# Fitting a nanobody to a thioredoxin-like domain

The surface in question is a patch of loops and neighbouring helices on a thioredoxin-like fold domain-containing protein from Eubacteriales. The binder is a 126-residue nanobody.

Target sequence: MEIKLLGAKGCKVCQGLEQTLFDVLAELGVAAAVDKIDGVDDMVRYDVFALPGLVVNGQVKVSGRVPSKHEIAIWIKDASNAVG

Starting nanobody: QVQLVESGGGLVQAGGSLRLSCAVSGRTFSYYLIGWFRQAPGKEREFVAGINWRDGSTYVADSAKGRFTISRDNAKNSVYLQMDSLKPEDTALYYCAAQPFLIADRGLGEEIVDYWGQGTQVTVSS

The predicted pose of the binder on its target:
């Protein structure tokens, strides 16, 4: 599982999202490669116009808002089960 | 890459008006909040106003509300700062800046700015 956190330098809400993501991964016992990406290049790649952003296995789950812990857990569970 | 070129600075009497222009070019400028910071002598550089290029939403610092208006011209790829009712305390070097749009963090400080212009001087005499 590959996860990208799209953010910017000094973004406090991005730091909070990162913490929540790691808490969920730990609670679910899920291993994921998490990349924290600052800058516009990945915004362009995923056509994201507002930060923070969360991308799971190449799919944009959110941009321009902070998702709830529950939403993140659903996305991680779905991604863990999707390959079969 | 984004390039920013400011113009329109100068000397004006208190109560007067100026319009600053920022010509924007490059491949990725539409992914930015484009706007203005200023730095007065002995002070830190501070946000003045910005416009999200994609949706046109505007953001204006409390010190400038009611006096300064930010706008854009999509045909000319330009951002304008209309400054009215100028005061001596508005005297500063004004910089055009491009930063990623960050919705909840009020990340309007200079730390997240990816590109700066060279600056244009505004001097307001009493």
């Amino acid at each position: 599982m590959e996860i990208k956190l799209l953010g910017a330098k000094g973004c406090k809400v991005c730091q909070g999202l990162e913490q929540t993501l790691f808490d969920v991964l730990a609670e679910l016992g899920v291993a994921a490669a998490v990349d924290k990406i600052d800058g516009v290049d990945d915004m362009v790649r995923y056509d994201v116009f507002a930060l923070p952003g969360l991308v799971v296995n190449g799919q944009v789950k959110v941009s321009g808002r902070v998702p709830s812990k529950h939403e993140i857990a659903i996305w991680i569970k779905d991604a863990s089960n999707a390959v079969g | 890459q984004v390039q920013l070129v400011e113009s329109g600075g100068g000397l004006v009497q208190a109560g007067g008006s100026l319009r600053l222009s920022c010509a924007v070019s490059g491949r990725t400028f539409s992914y930015y909040l484009i706007g203005w910071f200023r730095q007065a002598p002995g002070k830190e550089r501070e946000f003045v106003a910005g416009i999200n290029w994609r949706d046109g939403s505007t953001y204006v610092a409390d010190s400038a509300k009611g006096r300064f208006t930010i706008s854009r011209d999509n045909a000319k790829n330009s951002v304008y700062l209309q400054m009215d009712s100028l005061k001596p305390e508005d005297t500063a070097l004004y910089y055009c800046a491009a930063q990623p749009f960050l919705i909840a963090d009020r990340g309007l400080g200079e730390e997240i700015v990816d590109y700066w212009g060279q600056g244009t001087q505004v001097t307001v005499s009493s």

Every structure here is predicted, and every binding outcome is computed from those structures rather than measured. Residues are numbered sequentially along each chain, without an antibody numbering scheme. Mutations are always in the nanobody, and each mutant is built on and compared with the best design so far, called the reference. The first reference is the starting nanobody, which cannot be placed confidently on the target.

## 1. Y31->I, P100->A and A104->L

Problem: What is the verdict on Y31->I in CDR1, with P100->A and A104->L in CDR3?

Solution: Detrimental, by prediction, so the reference stays. The mutations remove an aromatic ring, loosen the backbone at a proline and add a greasy side chain. Neither design has a reliable placement, so contacts cannot explain the decline.

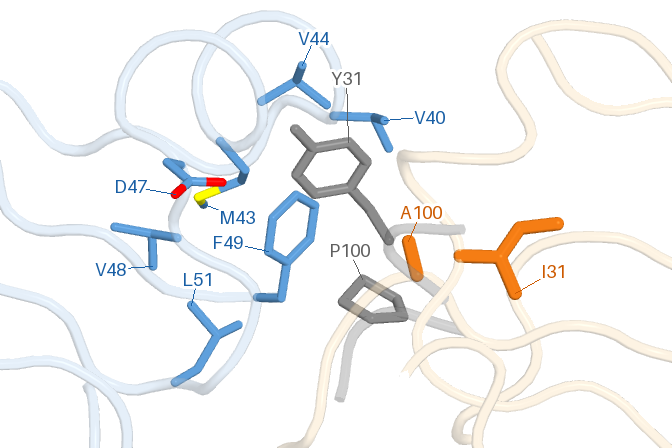
Y31->I and P100->A near target V40, M43, V44 and F49, with old side chains gray, new ones orange and target residues blue. In every panel, a dashed line is a polar contact in that particular model; the text follows the consensus of the predictions, so the two can differ.

## 2. Y32->F

Problem: Does Y32->F in CDR1 compromise binding relative to the reference?

Solution: Yes, it is predicted to, and the tyrosine stays. Only a hydroxyl is removed, which suggests that this group is useful. With the binding mode still uncertain, we cannot say what it might touch.

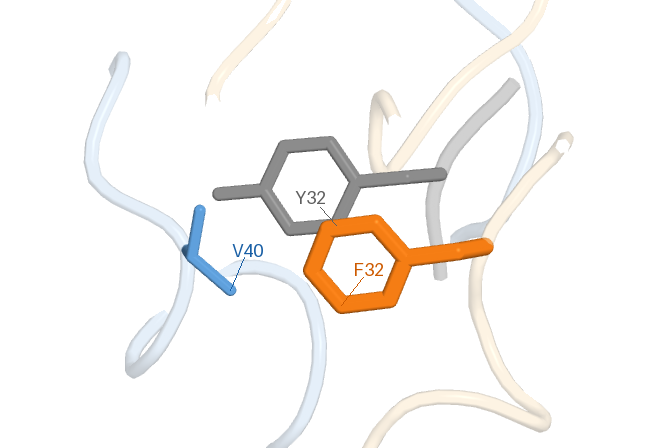
Y32->F beside target V40.

## 3. T28->L and D105->Y

Problem: How is binding affected by T28->L in CDR1 and D105->Y in CDR3?

Solution: It isn't, really, in the prediction, and the reference is unchanged. A small polar residue and an acid give way to larger, more hydrophobic ones, yet the nanobody still finds no convincing seat on the target.

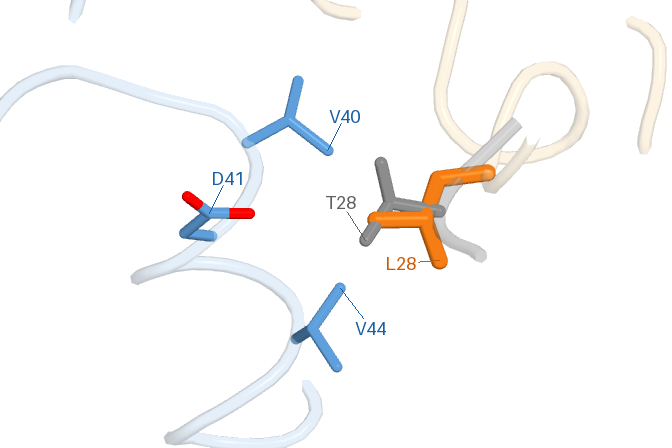
T28->L near target V40, D41 and V44.

## 4. F101->T

Problem: Would the F101->T mutant, altered in CDR3, outcompete the reference for the target?

Solution: Yes, the prediction suggests it would, and it becomes the reference. A credible complex now appears. The nanobody's T101 rests against target A50 and makes a backbone-to-backbone hydrogen bond with target L51. Such a bond needs the two main chains close together, which a compact threonine may allow more readily than a phenyl ring.

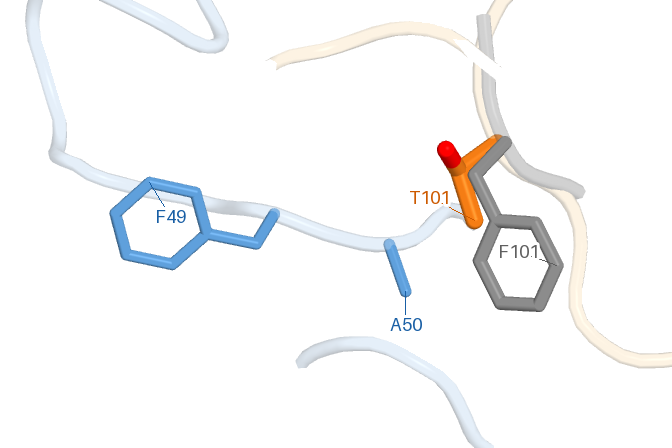
F101->T beside target F49 and A50.

## 5. Y31->V

Problem: What is the verdict on Y31->V in CDR1?

Solution: Predicted to be detrimental, so Y31 stays. In the reference, this tyrosine nestles among target V40, M43, V44, V48 and F49 and hydrogen-bonds to target D47. With valine, the whole placement becomes uncertain. Valine is presumably too short to fill this hydrophobic patch, and its side chain cannot form a hydrogen bond.

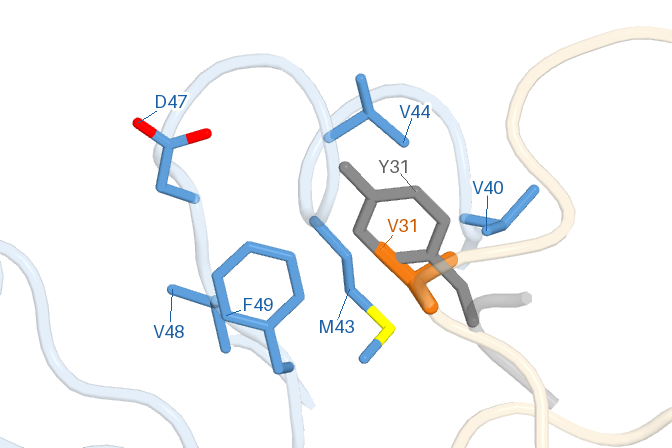
Y31->V among target V40, M43, V44, D47, V48 and F49.

## 6. T28->P, Y31->L and R54->L

Problem: Do T28->P and Y31->L in CDR1, with R54->L in CDR2, compromise binding?

Solution: Yes, severely in the prediction, and none is kept. The reference's T28 touches target V40 and V44, Y31 fills the adjoining patch, and R54 lies against target F49. The mutant has no dependable binding mode. Losing the tyrosine is a likely cause, but proline may also distort CDR1, and leucine lacks arginine's reach.

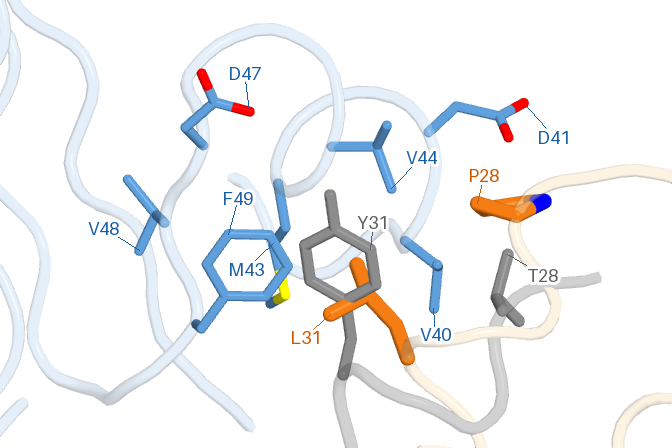
Y31->L and T28->P near target V40, M43, V44 and F49.

## 7. L102->V and I112->M

Problem: How is binding affected by L102->V and I112->M, both in CDR3?

Solution: Very positively, by prediction, and this mutant becomes the reference. V102 keeps leucine's contacts with target C11 and L51 using a smaller side chain. M112 touches target G10, as isoleucine does, and also reaches C11. A flexible, unbranched methionine may follow this target loop more closely, though this pair alone cannot tell us how to divide the credit.

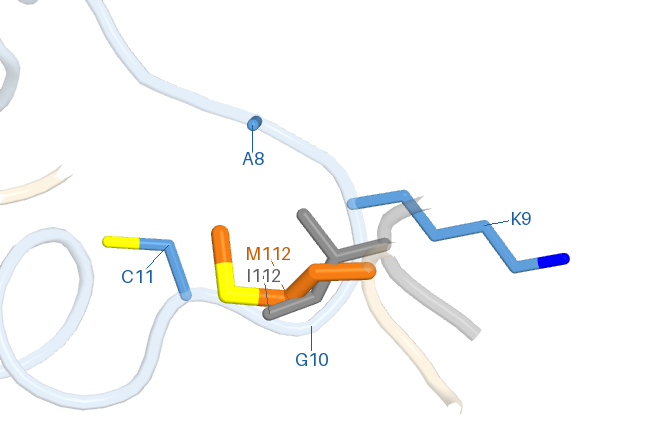
I112->M beside target A8, K9, G10 and C11.

## 8. R27->Y, T101->I and V102->I

Problem: Would a mutant with R27->Y in CDR1, plus T101->I and V102->I in CDR3, outcompete the reference?

Solution: No, it is predicted to lose badly, and it is set aside. Position 27 has no lasting target contact either way. I101 retains target A50 and the backbone bond to L51 but loses F49, while I102 still meets C11 and L51. The nanobody's E111 also leaves target G10. Extra bulk may nudge CDR3 out of place, although these modest changes only partly explain so large a drop.

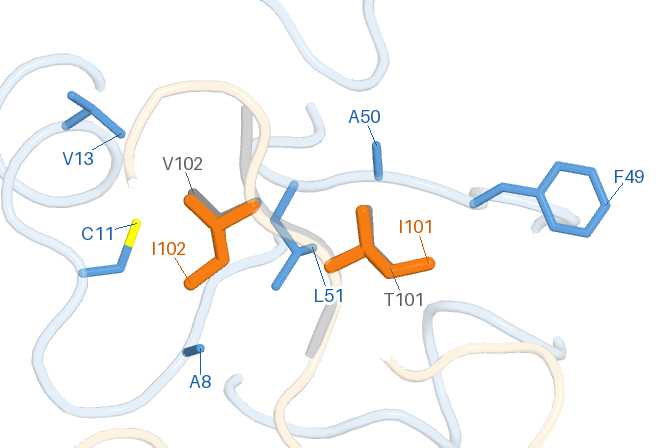
T101->I and V102->I near target C11, F49, A50 and L51.

## 9. T101->V and V102->W

Problem: What is the verdict on T101->V and V102->W in CDR3?

Solution: Strongly detrimental, as modelled, so the reference stands. Its T101 and V102 lie along target F49, A50, L51 and C11, whereas the mutant cannot be positioned with confidence. Tryptophan may be too large for valine's space, but the loss of the threonine hydroxyl could contribute too.

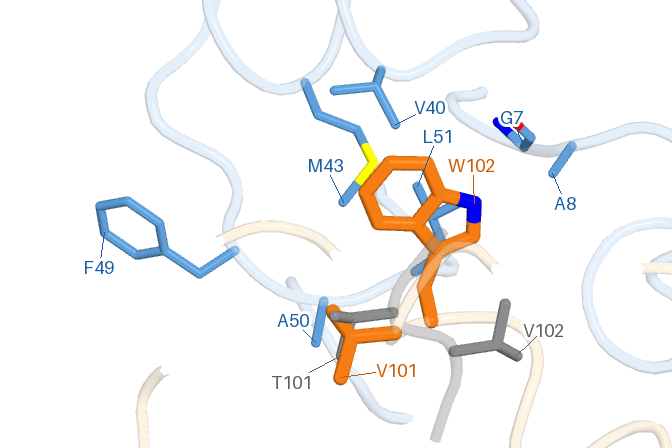
V102->W and T101->V, with the mutant laid onto the reference's pose, near target A8, F49, A50 and L51.

## 10. T28->H, L33->A and I103->V

Problem: Do T28->H and L33->A in CDR1, with I103->V in CDR3, compromise binding?

Solution: No, they are a predicted improvement, and all three enter the reference. Position 28 trades contact with target V40 for V44. Position 33 makes no consistent target contact before or after. V103 preserves the backbone hydrogen bond to target L51 and the contact with G64, but gives up R65. Smaller side chains might let the loops settle better, yet the contacts do not reveal which mutation helps.

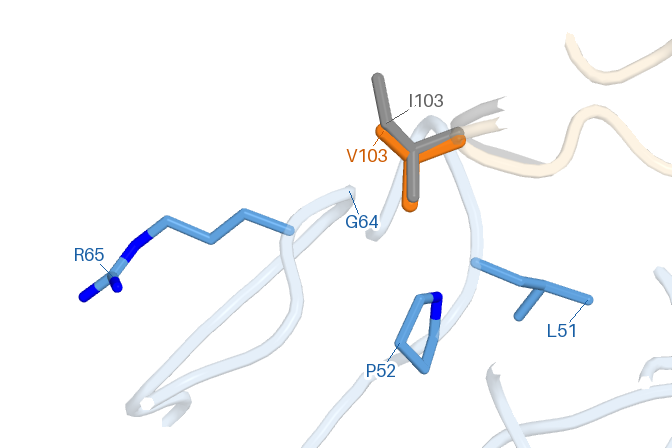
I103->V near target L51, P52, G64 and R65.

## 11. H28->Y, Y31->L and E111->P

Problem: How is binding affected by H28->Y and Y31->L in CDR1, with E111->P in CDR3?

Solution: Negatively, in the prediction, so the reference remains. Y28 meets target V44 just as histidine does. L31 holds on to target V40, M43 and F49 but loses V44, V48 and the hydrogen bond to D47, suggesting that hydrophobicity alone cannot replace tyrosine. P111 only grazes target K9 and G10, where glutamate rests against G10, and the nanobody's P100 parts from target A8.

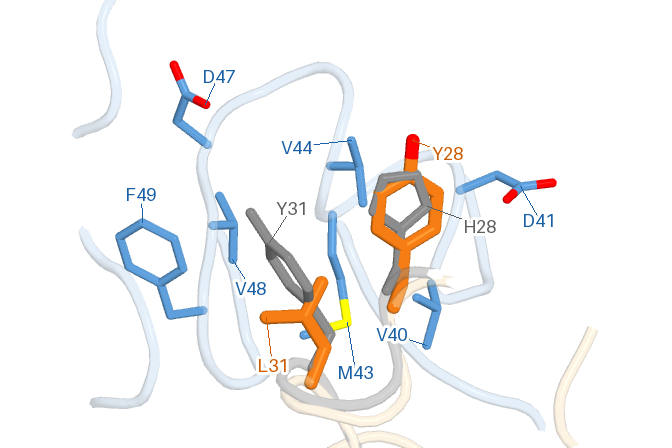
Y31->L and H28->Y near target V40, M43, V44, D47 and F49.

## 12. R54->I, V102->F and E111->W

Problem: Would a mutant with R54->I in CDR2, plus V102->F and E111->W in CDR3, outcompete the reference?

Solution: No, it is expected to fall far behind, and it is dropped. I54 keeps the contact with target F49, and W111 keeps G10 while adding a hydrogen bond to its backbone. However, F102 touches target L51 without C11, and the nanobody's P100 loses target A8. The large rings may displace CDR3 at a cost the new bond cannot repay.

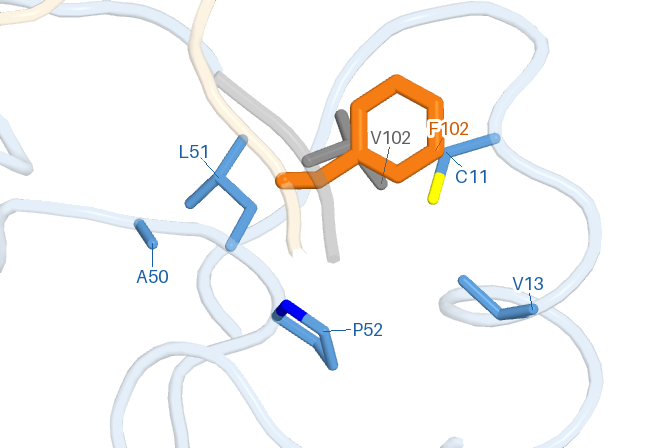
V102->F near target C11, V13, A50 and L51.

## 13. M112->I

Problem: What is the verdict on returning to isoleucine with M112->I in CDR3?

Solution: Detrimental, as computed, so methionine stays. Here both side chains touch target G10 and C11, but with isoleucine the nanobody's P100 loses target A8. The branched side chain perhaps seats the loop less well. This single mutation suggests that methionine supplies at least some of mutant 7's gain.

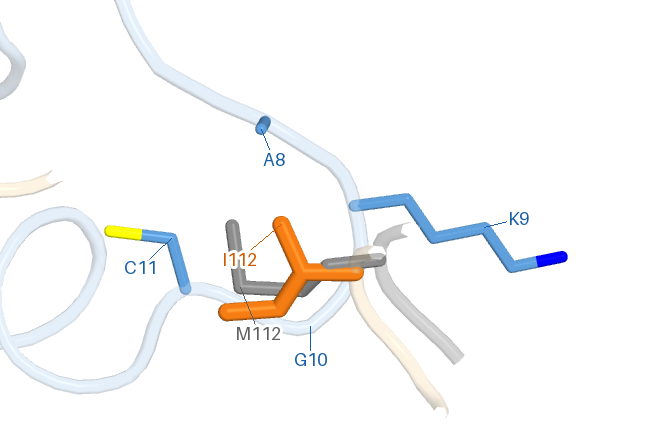
M112->I beside target A8, K9, G10 and C11.

## 14. T101->V

Problem: Does T101->V in CDR3 compromise binding on its own?

Solution: Yes, a loss is predicted, and threonine is retained. Both residues touch target A50 and form the backbone bond with L51, so the contacts do not explain the difference. Valine has nearly threonine's shape, with a methyl in place of the hydroxyl. We can infer that polarity matters here as well as size.

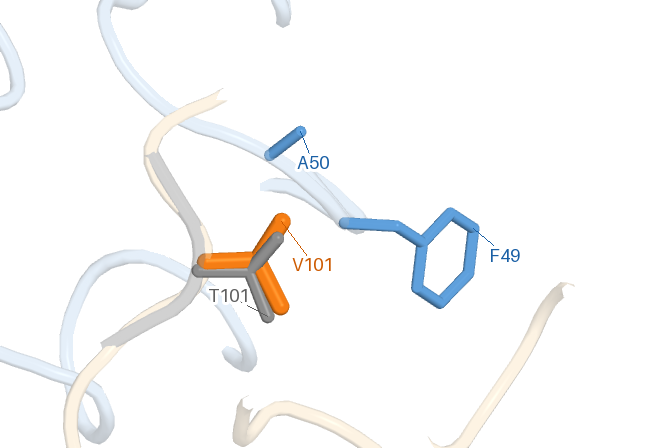
T101->V beside target F49 and A50.

## 15. H28->T, Y31->R and V102->F

Problem: How is binding affected by H28->T and Y31->R in CDR1, with V102->F in CDR3?

Solution: Very negatively, by prediction, and the reference holds. Its H28 meets target V44, Y31 fills the patch around M43 and F49, and V102 touches C11 and L51. The mutant yields no trustworthy complex. A charge in the hydrophobic patch and a ring in valine's place could both be responsible.

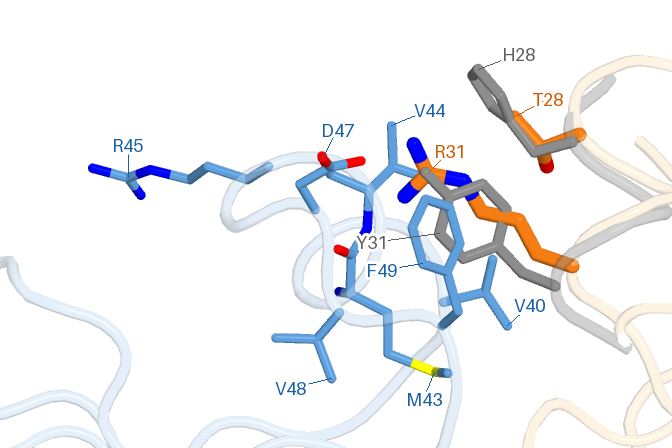
Y31->R and H28->T, with the mutant laid onto the reference's pose, near target V40, M43, V44, D47 and F49.

## 16. H28->I, Y31->W and Y32->A

Problem: Would a mutant with H28->I, Y31->W and Y32->A, all in CDR1, outcompete the reference?

Solution: No, it is predicted to lose by a wide margin, and it is discarded. In the reference, these residues cover the target's V40 to F49 stretch, with Y32 against V40. After mutation, the placement is unreliable. Tryptophan may not reproduce tyrosine's fit and bond to target D47, while alanine removes the neighbouring ring, so no one mutation can be blamed.

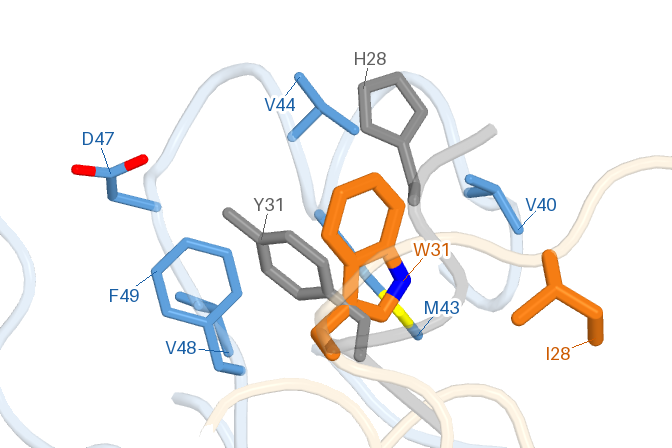
Y31->W and H28->I near target V40, M43, V44, D47 and F49.

## 17. Y31->R and T101->F

Problem: What is the verdict on Y31->R in CDR1 with T101->F in CDR3?

Solution: Highly detrimental in the model, so neither is adopted. R31 touches target V40, V44 and F49 and hydrogen-bonds to the V48 backbone, but loses M43 and the bond to D47. Arginine apparently fills the patch less well than tyrosine. F101 retains target A50 and the L51 backbone bond, yet the nanobody's E111 leaves target G10, perhaps because the ring shifts CDR3.

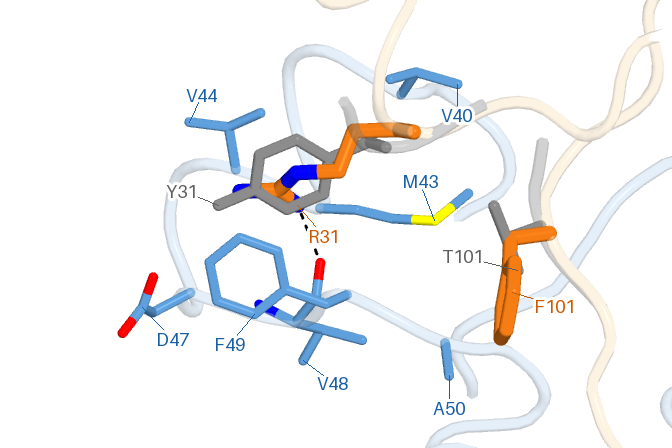
Y31->R and T101->F near target V40, V44, D47, V48, F49 and A50.

## 18. H28->T, T101->F and V102->F

Problem: Does H28->T in CDR1, with T101->F and V102->F in CDR3, compromise binding?

Solution: Yes, the predicted loss is large, and the reference stays. The nanobody shifts on the target. F101 moves from target A50 to V40, M43, F49 and L51, and the backbone bond to L51 passes to F102, which loses C11. T28 has no stable contact, and the nanobody's Y31 loses target M43, V44 and V48. The ring at 101 seems to intrude on the tyrosine's patch.

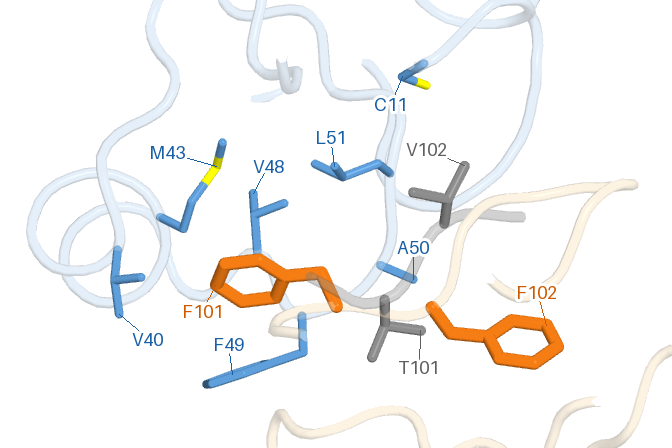
T101->F and V102->F near target C11, V40, M43, F49 and L51.

## What this target wants

The best design overall is mutant 10, which carries T28->H, L33->A, F101->T, L102->V, I103->V and I112->M. It has a confidently modelled interface and is predicted to bind far better than the start.

Final nanobody: QVQLVESGGGLVQAGGSLRLSCAVSGRHFSYYAIGWFRQAPGKEREFVAGINWRDGSTYVADSAKGRFTISRDNAKNSVYLQMDSLKPEDTALYYCAAQPTVVADRGLGEEMVDYWGQGTQVTVSS

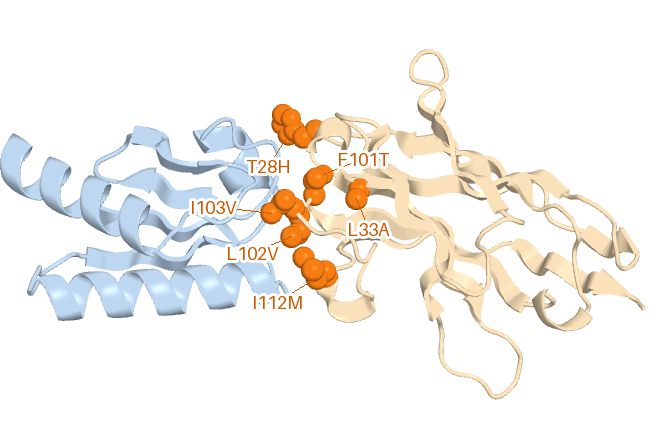
The final complex, with the target pale blue, the nanobody pale orange and side chains that differ from the start as orange spheres.

The predictions favor tyrosine at nanobody position 31, with its ring among target V40, M43, V44, V48 and F49 and a hydrogen bond to D47. Around it, the nanobody's H28, Y32 and R54 cover target V44, V40 and F49 respectively.

In CDR3, they favor compact residues that let the backbone pair with target L51: a small, polar threonine at 101 and valines at 102 and 103, although neither valine is tested alone. The nanobody's P100 meets target A8 and V40, E111 meets G10, and a flexible methionine at 112 lies along G10 and C11.

The predictions argue against replacing Y31, against purely hydrophobic residues at 101, against aromatic rings at 102 and against isoleucine at 112. Several of these lessons rest on combined mutations, but together they suggest that a close fit serves this surface better than added hydrophobic bulk.